Biochemist: The target is the outer membrane lipoprotein carrier protein from Helicobacter fennelliae, and its sequence is: MYKILVFILSINLLYGFGENIKSIEADFTQQTKSQDSTLTYKGHFYAKSNSKAKWIYTAPTHKEIYINDTLTIVYEPLLEQATIGKSRNNIDFLHILQQAKQIDKQTYNTTFENTTYTLTTKDNLPYTLEFHDEFDNQITITFSHIQINQTMQDEIFTFVPPPHIDIIQ
The starting binder, a minibinder of 76 residues, is: ERRRTRRIIRRLAYLMRRLFQLEEDGGDIDEVAREIREVKREARNDEDAFRAVSYFLRNAGLNPLFQFFYFLLQLQ

Co-folded model of the target and the binder:
């Protein structure tokens, strides 16, 4: 009887971090460190399965980034523009969580599209994500107020252009 | 003309750098954002300038981590 219980607990320990995360919503703080400067941003983040993500930057200024698979839309309301493109270097956060391999008690890493991501956890939730972007800037994203597996409407991830903005393709 | 296009791009690079500084300092960006919109408006009347400005803005907008400062250095 105890052997069956131990086996069930062992099976649960074999699951990778993030395997059961189908959606995530969190506040974030981002530090971007280059040779000459460190920039700090704050915002709110959504992701769900099928490679949908939305990053809302609220400080220092308002910016929204919509990601659907490889399609990226960057909306900059104060500049009255939206930029539409295809990017290989978008962060697929749920894929990173699902592929991350444990290297320490609270540390995981993975490689996705030629970038190595280092994830730390706190209370079995994502805490920090670190990587270098294609310009060799060090990116550190810290998550807080995390909610997982809440129902998210697809409209969250849909950009509806306001009237009278420049569309840059 | 190529000289006018370079002047427009140099001004846009300056304004984007100033925008980043104001964002970092938590300053008011409204005037810089207005000047950036005016530079975009100036470029629309010149096909070479428009293509250069559109290419510049597309790369800046698609790099949400604000790496276009390094891209600007390569244009200068």
């Amino acid at each position: 009887m105890y052997k069956i219980l131990v086996f069930i607990l062992s099976i649960n320990l074999l699951y990778g971090f993030g395997e059961n995360i189908k959606s995530i919503e969190a506040d974030f703080t981002q530090q971007t460190k280059s040779q000459d400067s460190t920039l700090t941003y704050k915002g709110h983040f959504y992701a769900k399965s099928n490679s949908k993500a939305k990053w809302i930057y609220t400080a220092p200024t308002h910016k929204e980034i919509y990601i659907n698979d490889t399609l990226t839309i960057v909306y900059e309301p104060l500049l009255e523009q939206a930029t539409i493109g295809k990017s290989r270097n978008n962060i697929d956060f749920l894929h990173i969580l699902q592929q991350a391999k444990q290297i320490d008690k609270q540390t995981y890493n993975t490689t996705f599209e030629n970038t190595t991501y280092t994830l730390t956890t706190k209370d079995n939730l994502p805490y920090t994500l670190e990587f270098h972007d294609e310009f060799d800037n060090q990116i550190t994203i810290t998550f807080s107020h995390i909610q997982i597996n809440q129902t998210m409407q697809d409209e969250i991830f849909t950009f509806v252009p306001p009237p009278h903005i420049d569309i840059i393709q | 003309e190529r000289r006018r296009t370079r002047r427009i791009i140099r001004r846009l690079a300056y304004l984007m750098r100033r925008l980043f500084q104001l964002e970092e300092d938590g300053g008011d960006i409204d005037e810089v954002a207005r000047e950036i919109r005016e530079v975009k408006r100036e470029a629309r009347n010149d096909e070479d300038a428009f293509r250069a400005v559109s290419y510049f803005l597309r790369n800046a907008g698609l790099n949400p981590l604000f790496q276009f400062f390094y891209f600007l250095l390569q244009l200068q």
Every structure and every effect on binding discussed here comes from computation, not from a laboratory measurement. The first trial is Q67S, in the binder's helix 4. Does the variant retain, exceed or fall short of the starting design's binding?

Structural biologist: It is predicted to exceed it, so Q67S becomes the incumbent. The contacts don't explain why: neither Q67 nor S67 holds a steady contact with the target, and the one listed change is a loss, with the binder's N63 no longer packing against target F135.

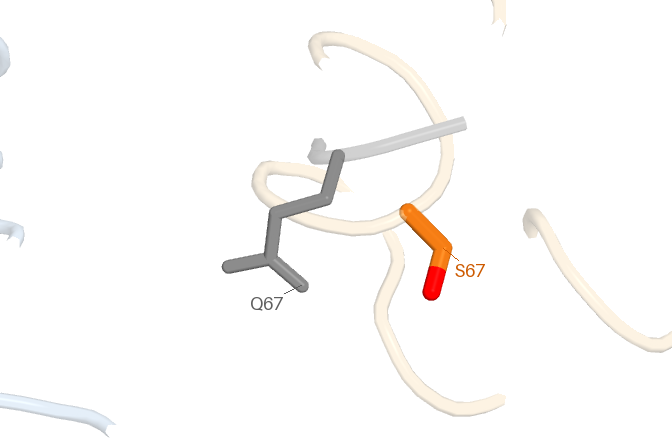
Close-up of Q67S, with the old binder laid onto the new pose, the old side chain gray and the new one orange; target residues are blue in these close-ups, but none is near enough to be drawn here. Only one of the repeated predictions is pictured each time, with dashes for its possible hydrogen bonds; some don't hold up in repeat predictions, and the text doesn't count them.

Biochemist: Next, suppose I introduce L57H in helix 3. What happens to binding?

Structural biologist: Binding is predicted to decrease by a large margin, and the incumbent stays. L57 packs against target I168, one greasy side chain on another. With H57 the model no longer settles on a trustworthy pose, so there are no new contacts to read. Histidine's greater polarity probably suits that spot poorly.

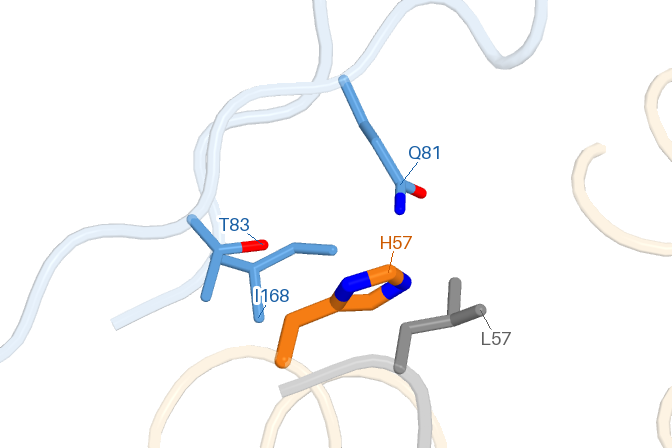
Close-up of L57H, laid onto the earlier design's pose, with target residues Q81, T83 and I168.

Biochemist: One position along is R58. Is R58Q harmful or helpful to the complex?

Structural biologist: Harmful, and severely so by prediction; the incumbent is kept. R58 lies across target T83, I168 and Q169. Glutamine is shorter and uncharged, which may leave it unable to cover the same ground, though the variant's pose is too uncertain to show what replaces those contacts.

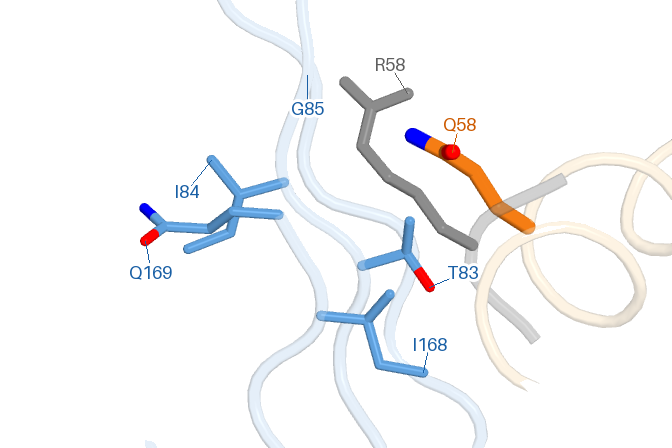
Close-up of R58Q, with target residues T83, I84, G85, I168 and Q169.

Biochemist: Still in helix 3, should I expect S54G to boost binding?

Structural biologist: No, a decline is predicted, and the swap is dropped. Both S54 and G54 come only marginally close to target I168, so lost contact doesn't account for it. Glycine is the most flexible residue, and it may loosen the helix here.

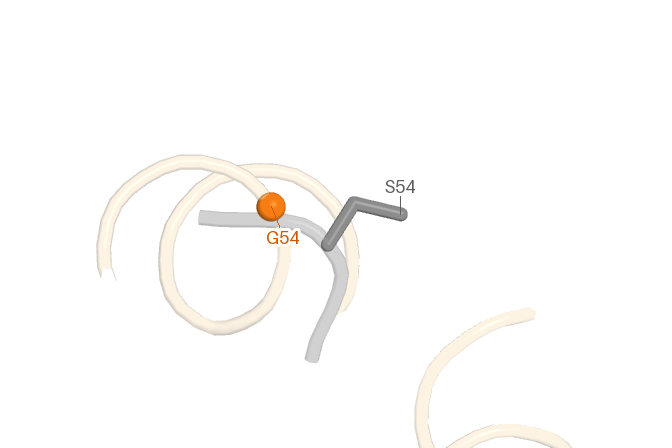
Close-up of S54G, with no target residue near enough to be drawn.

Biochemist: Now E23I, in helix 1. Is that version a better binder than the incumbent?

Structural biologist: No, it is predicted to be a poorer one, so E23 stays. E23 packs against target P60 and T61 and also hydrogen-bonds to T61. I23 keeps the packing but cannot make the hydrogen bond. The pose shifts too, and the binder's F20 comes away from target L39. Losing the polar contact is a likely part of the cost.

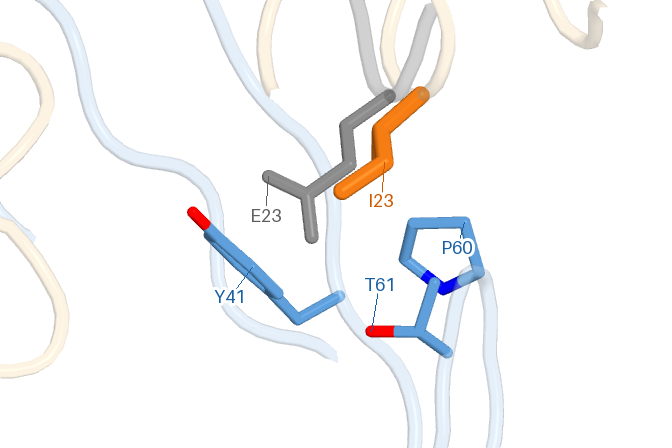
Close-up of E23I, with target residues Y41, P60 and T61.

Biochemist: Back to helix 3 for L62K. Would you class its effect as increased, decreased or unchanged?

Structural biologist: Unchanged, or near enough, by prediction; the incumbent is retained. L62 packs against target T83 and G85, whereas K62 reaches target F135 in a shifted pose. Elsewhere, the binder's E23 gains a salt bridge with target K63 but stops packing on P60 and T61, and R58 swaps its packing on T83 for a hydrogen bond to the backbone of target I84. Gains and losses seem to offset each other.

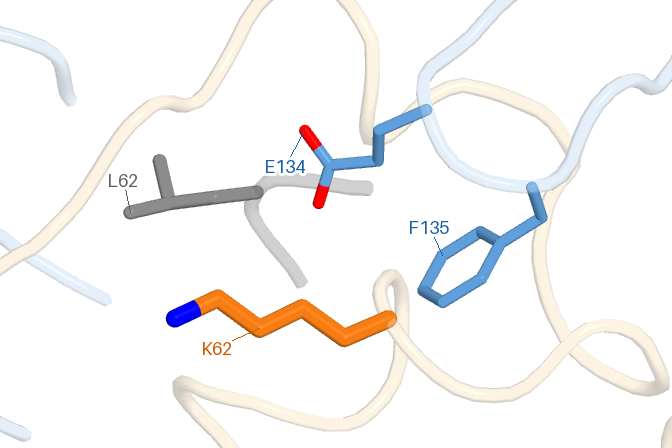
Close-up of L62K, with the old binder laid onto the new pose and target residues E134 and F135.

Biochemist: Then F66G, in the loop before helix 4. Does it retain, exceed or fall short of the incumbent's binding?

Structural biologist: It is predicted to exceed it, and F66G joins Q67S in the new incumbent. F66 packs against target D133, a charged partner that probably offers a greasy ring little. G66 only skirts target Y41. Next door, the backbone of the binder's L65 gains a hydrogen bond to target T32, while E23 loses its packing on T61.

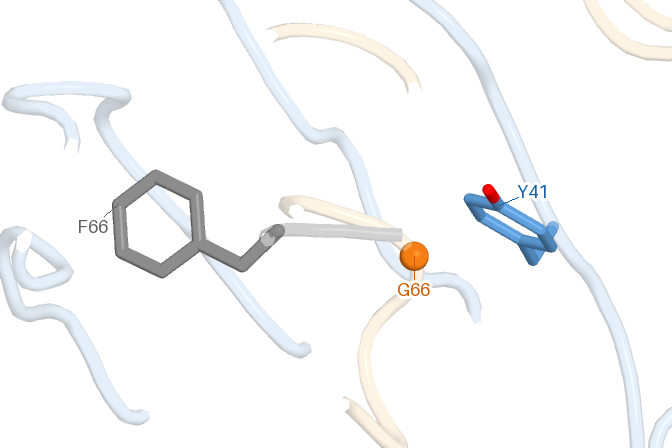
Close-up of F66G, with the old binder laid onto the new pose and target residue Y41.

Biochemist: What happens to binding if I introduce Y70D in helix 4?

Structural biologist: It is predicted to decrease, so Y70 remains. Y70 packs against target T32, S34, S37, L39 and N137, and hydrogen-bonds to the backbone of T32, T38 and L39. D70 has only packing on F135 and a hydrogen bond to N137. E23 regains its packing on T61, but a small acid likely can't replace the broad reach of tyrosine.

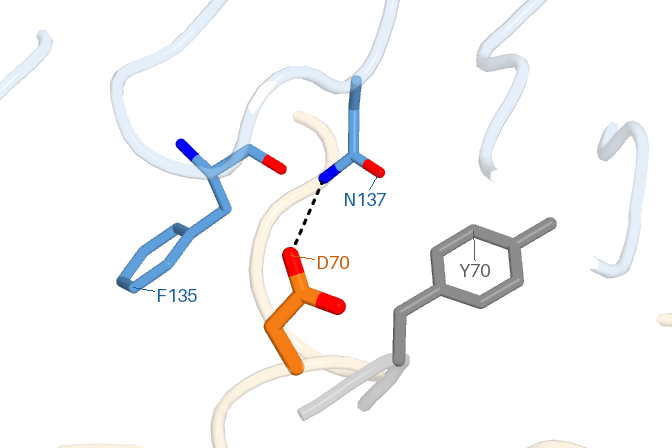
Close-up of Y70D, with the old binder laid onto the new pose and target residues F135 and N137.

Biochemist: Position 62 again, this time L62Q. Harmful or helpful?

Structural biologist: Harmful, by prediction, and not adopted. In this incumbent L62 packs against target T83 and G85, and its backbone hydrogen-bonds to S87. Q62 still packs on G85 and hydrogen-bonds to T83, both side chain and backbone, but the bond to S87 goes. The binder's R58 also leaves T83, and Y70 loses its contacts with T32. The new polar bonds apparently don't repay those losses.

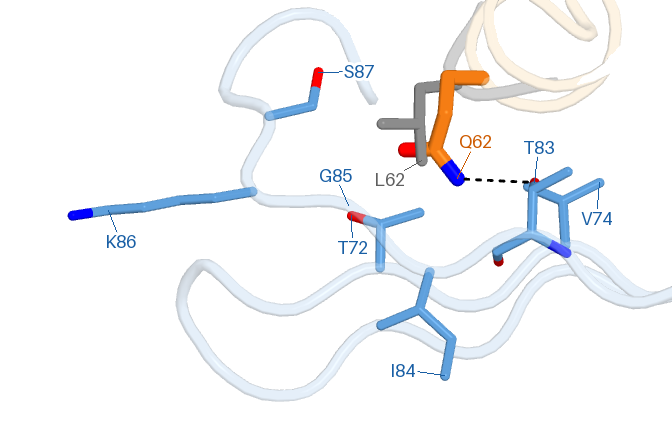
Close-up of L62Q, with target residues T72, V74, T83, I84, G85, K86 and S87.

Biochemist: Should I expect a boost from I36H, in helix 2?

Structural biologist: No, expect a steep decline on the predictions; I36 stays. I36 packs against target L79, a greasy pairing. H36 leaves the model without a dependable pose, perhaps because the more polar ring is a poor match for leucine.

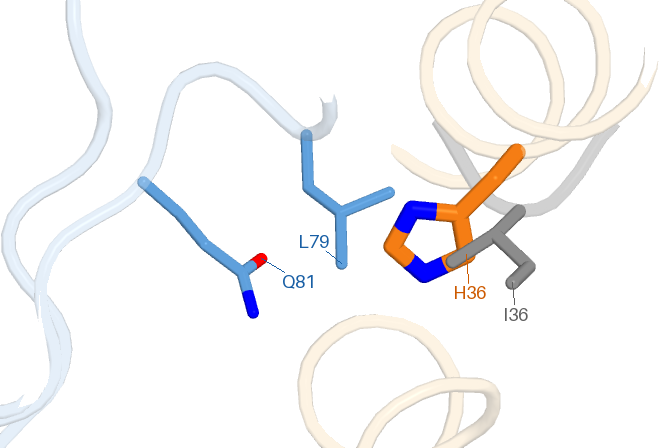
Close-up of I36H, with target residues L79 and Q81.

Biochemist: In helix 4, is the F71R version a better binder than the incumbent?

Structural biologist: It is predicted to be a poorer one, and it is set aside. Both F71 and R71 pack against target F135. The recorded losses are at the neighboring Y70, which gives up its packing on T32 and its hydrogen bonds to the backbone of T32 and L39. Why the swap disturbs Y70 isn't clear from the contacts.

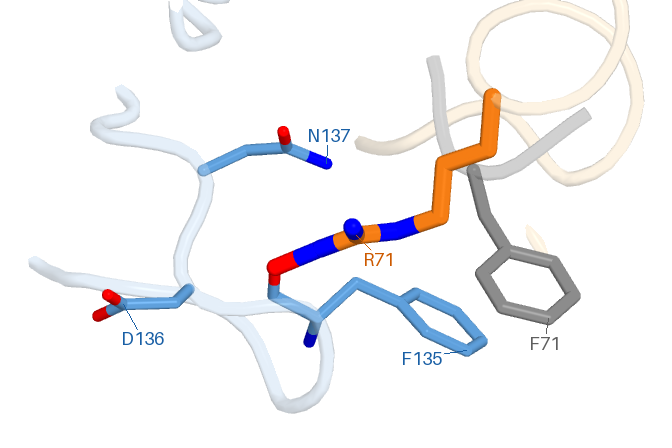
Close-up of F71R, with target residues F135, D136 and N137.

Biochemist: How would you class L62D: increased, decreased or unchanged?

Structural biologist: Decreased, and drastically, by prediction; L62 is kept. The packing on target T83 and G85 and the backbone bond to S87 can no longer be traced, since the variant has no reliable pose. A short, negatively charged side chain is probably a bad substitute for a greasy one here.

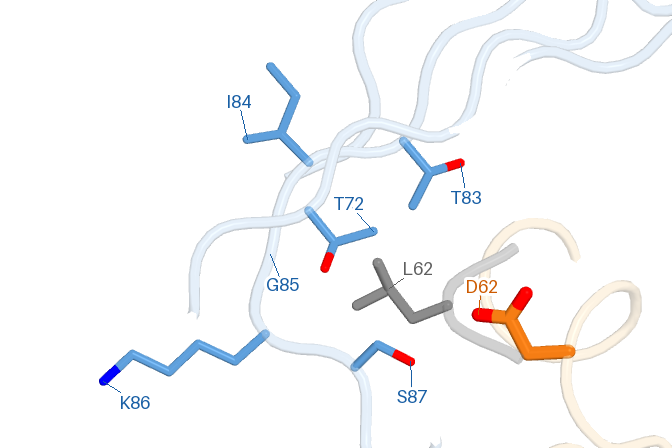
Close-up of L62D, laid onto the earlier design's pose, with target residues T72, T83, I84, G85, K86 and S87.

Biochemist: Consider I29Q, in helix 2. Does it retain, exceed or fall short of the incumbent's binding?

Structural biologist: It is predicted to exceed it by a wide margin, so the incumbent now carries Q67S, F66G and I29Q. I29 packs against target T61 and L78. Q29 keeps the packing on L78 and hydrogen-bonds to T61, a polar partner that probably suits glutamine better. Elsewhere, the binder's L19 gains packing on L79 and K40 on D166, while L65 loses its backbone bond to Q30 and Y70 its contacts with T32.

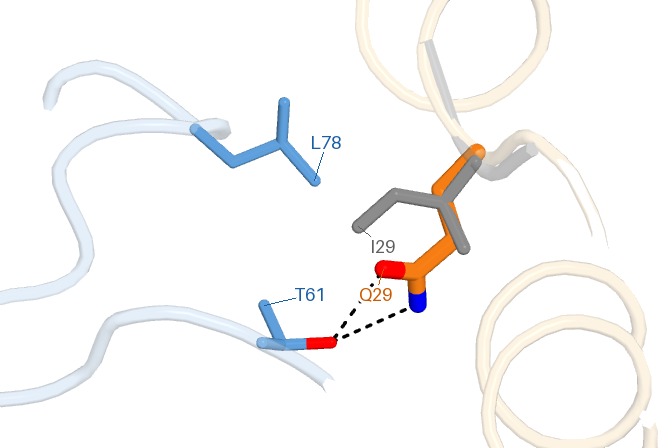
Close-up of I29Q, with target residues T61 and L78.

Biochemist: What happens to binding with L65P, in the loop before helix 4?

Structural biologist: It is predicted to stay put, so the incumbent doesn't change. L65 packs against target F131. P65 packs on Y41 and Y57 instead, and its backbone hydrogen-bonds to Q30 and T32, but the binder's F20 lets go of L39. The exchange looks roughly even.

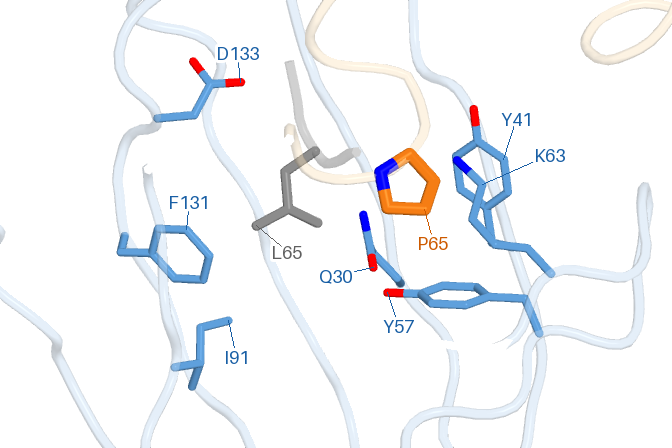
Close-up of L65P, with target residues Q30, Y41, Y57, K63, I91, F131 and D133.

Biochemist: Position 54 once more, now as S54W. Harmful or helpful?

Structural biologist: Neither; it is predicted to be roughly neutral, and S54 stays. S54 hardly reaches target I168, while W54 packs on D166 and I168 and hydrogen-bonds to the backbone of I167. The binder's L65 also picks up packing on I91. The contacts don't show why so much added surface brings no predicted gain.

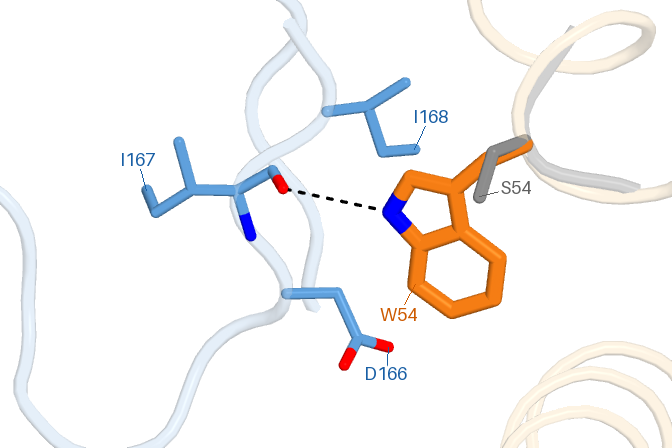
Close-up of S54W, with target residues D166, I167 and I168.

Biochemist: Should I expect E24R, in helix 1, to boost binding?

Structural biologist: No, no real change is predicted, and E24 is retained. E24 packs against target L39; R24 only grazes S37 and L39. The binder's Y70 gains packing on T32, which may make up the difference. Reversing the charge seems to matter little at this spot.

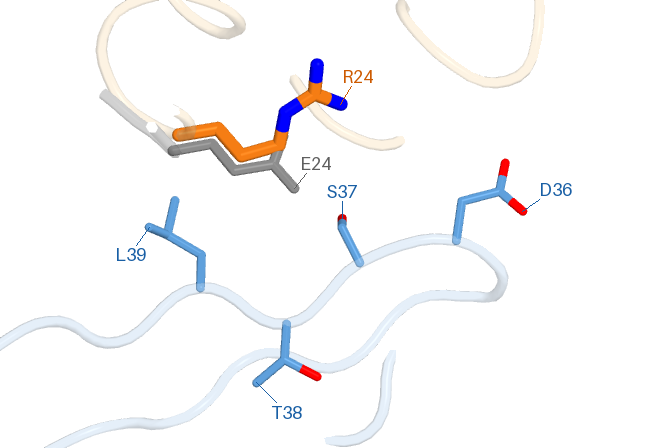
Close-up of E24R, with target residues D36, S37, T38 and L39.

Biochemist: And K40D, in helix 2: a better binder than the incumbent?

Structural biologist: No, a far poorer one by prediction, so K40 stays. K40 forms a salt bridge with target D166 and packs on it, and hydrogen-bonds to Q81 and the backbone of L79. D40 would set one negative charge near another, and repulsion is the likely trouble. No pose emerges that can be relied on.

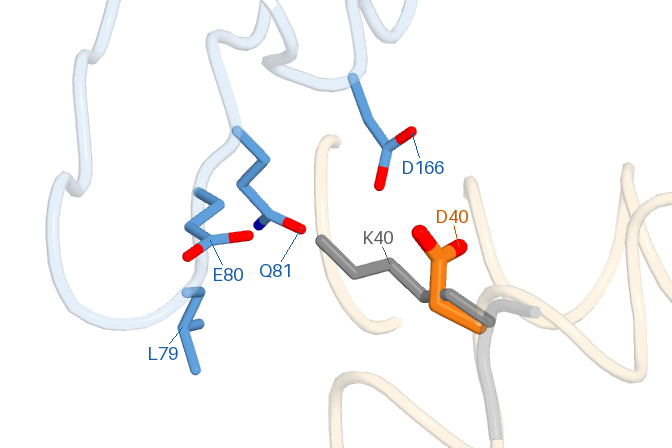
Close-up of K40D, laid onto the earlier design's pose, with target residues L79, E80, Q81 and D166.

Biochemist: So which design comes out on top overall?

Structural biologist: The one with Q67S, F66G and I29Q, predicted to bind far better than the start, and with a confident modelled interface. Its sequence is: ERRRTRRIIRRLAYLMRRLFQLEEDGGDQDEVAREIREVKREARNDEDAFRAVSYFLRNAGLNPLGSFFYFLLQLQ

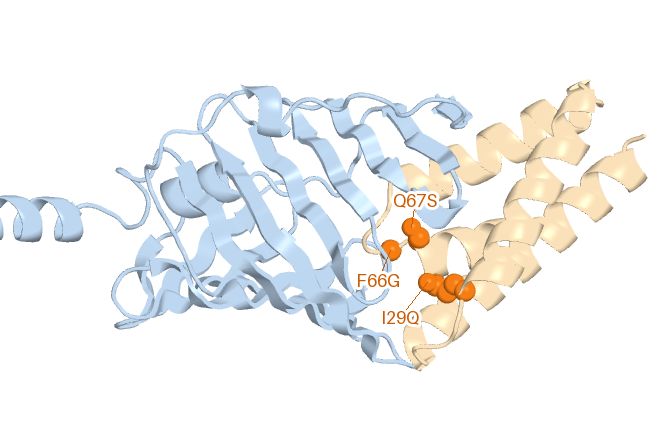
The whole final complex, with the target pale blue, the binder pale orange and the side chains that differ from the start shown as orange spheres.

Biochemist: What, then, does this target want from a binder?

Structural biologist: The predictions favor greasy side chains where the target is greasy: I36 on L79, and L57 on I168. Histidine fares badly at both. Position 62 favors leucine, with lysine about equal, glutamine worse and aspartate far worse, so avoid an acid there.

Opposite T61, polar groups do well: Q29 is predicted to beat isoleucine, and E23 does too, though that comparison includes a shifted pose. Positive charge belongs at K40, facing D166, and R58 should stay arginine rather than glutamine. In helix 4, keep Y70 and F71 aromatic rather than charged.

Some positions are forgiving: 24 accepts glutamate or arginine, and 65 leucine or proline. At 54, serine and tryptophan come out level, but glycine is worse. Glycine does help at 66, where a large aromatic ring gains little. S67 is favored as well, for reasons the contacts leave open.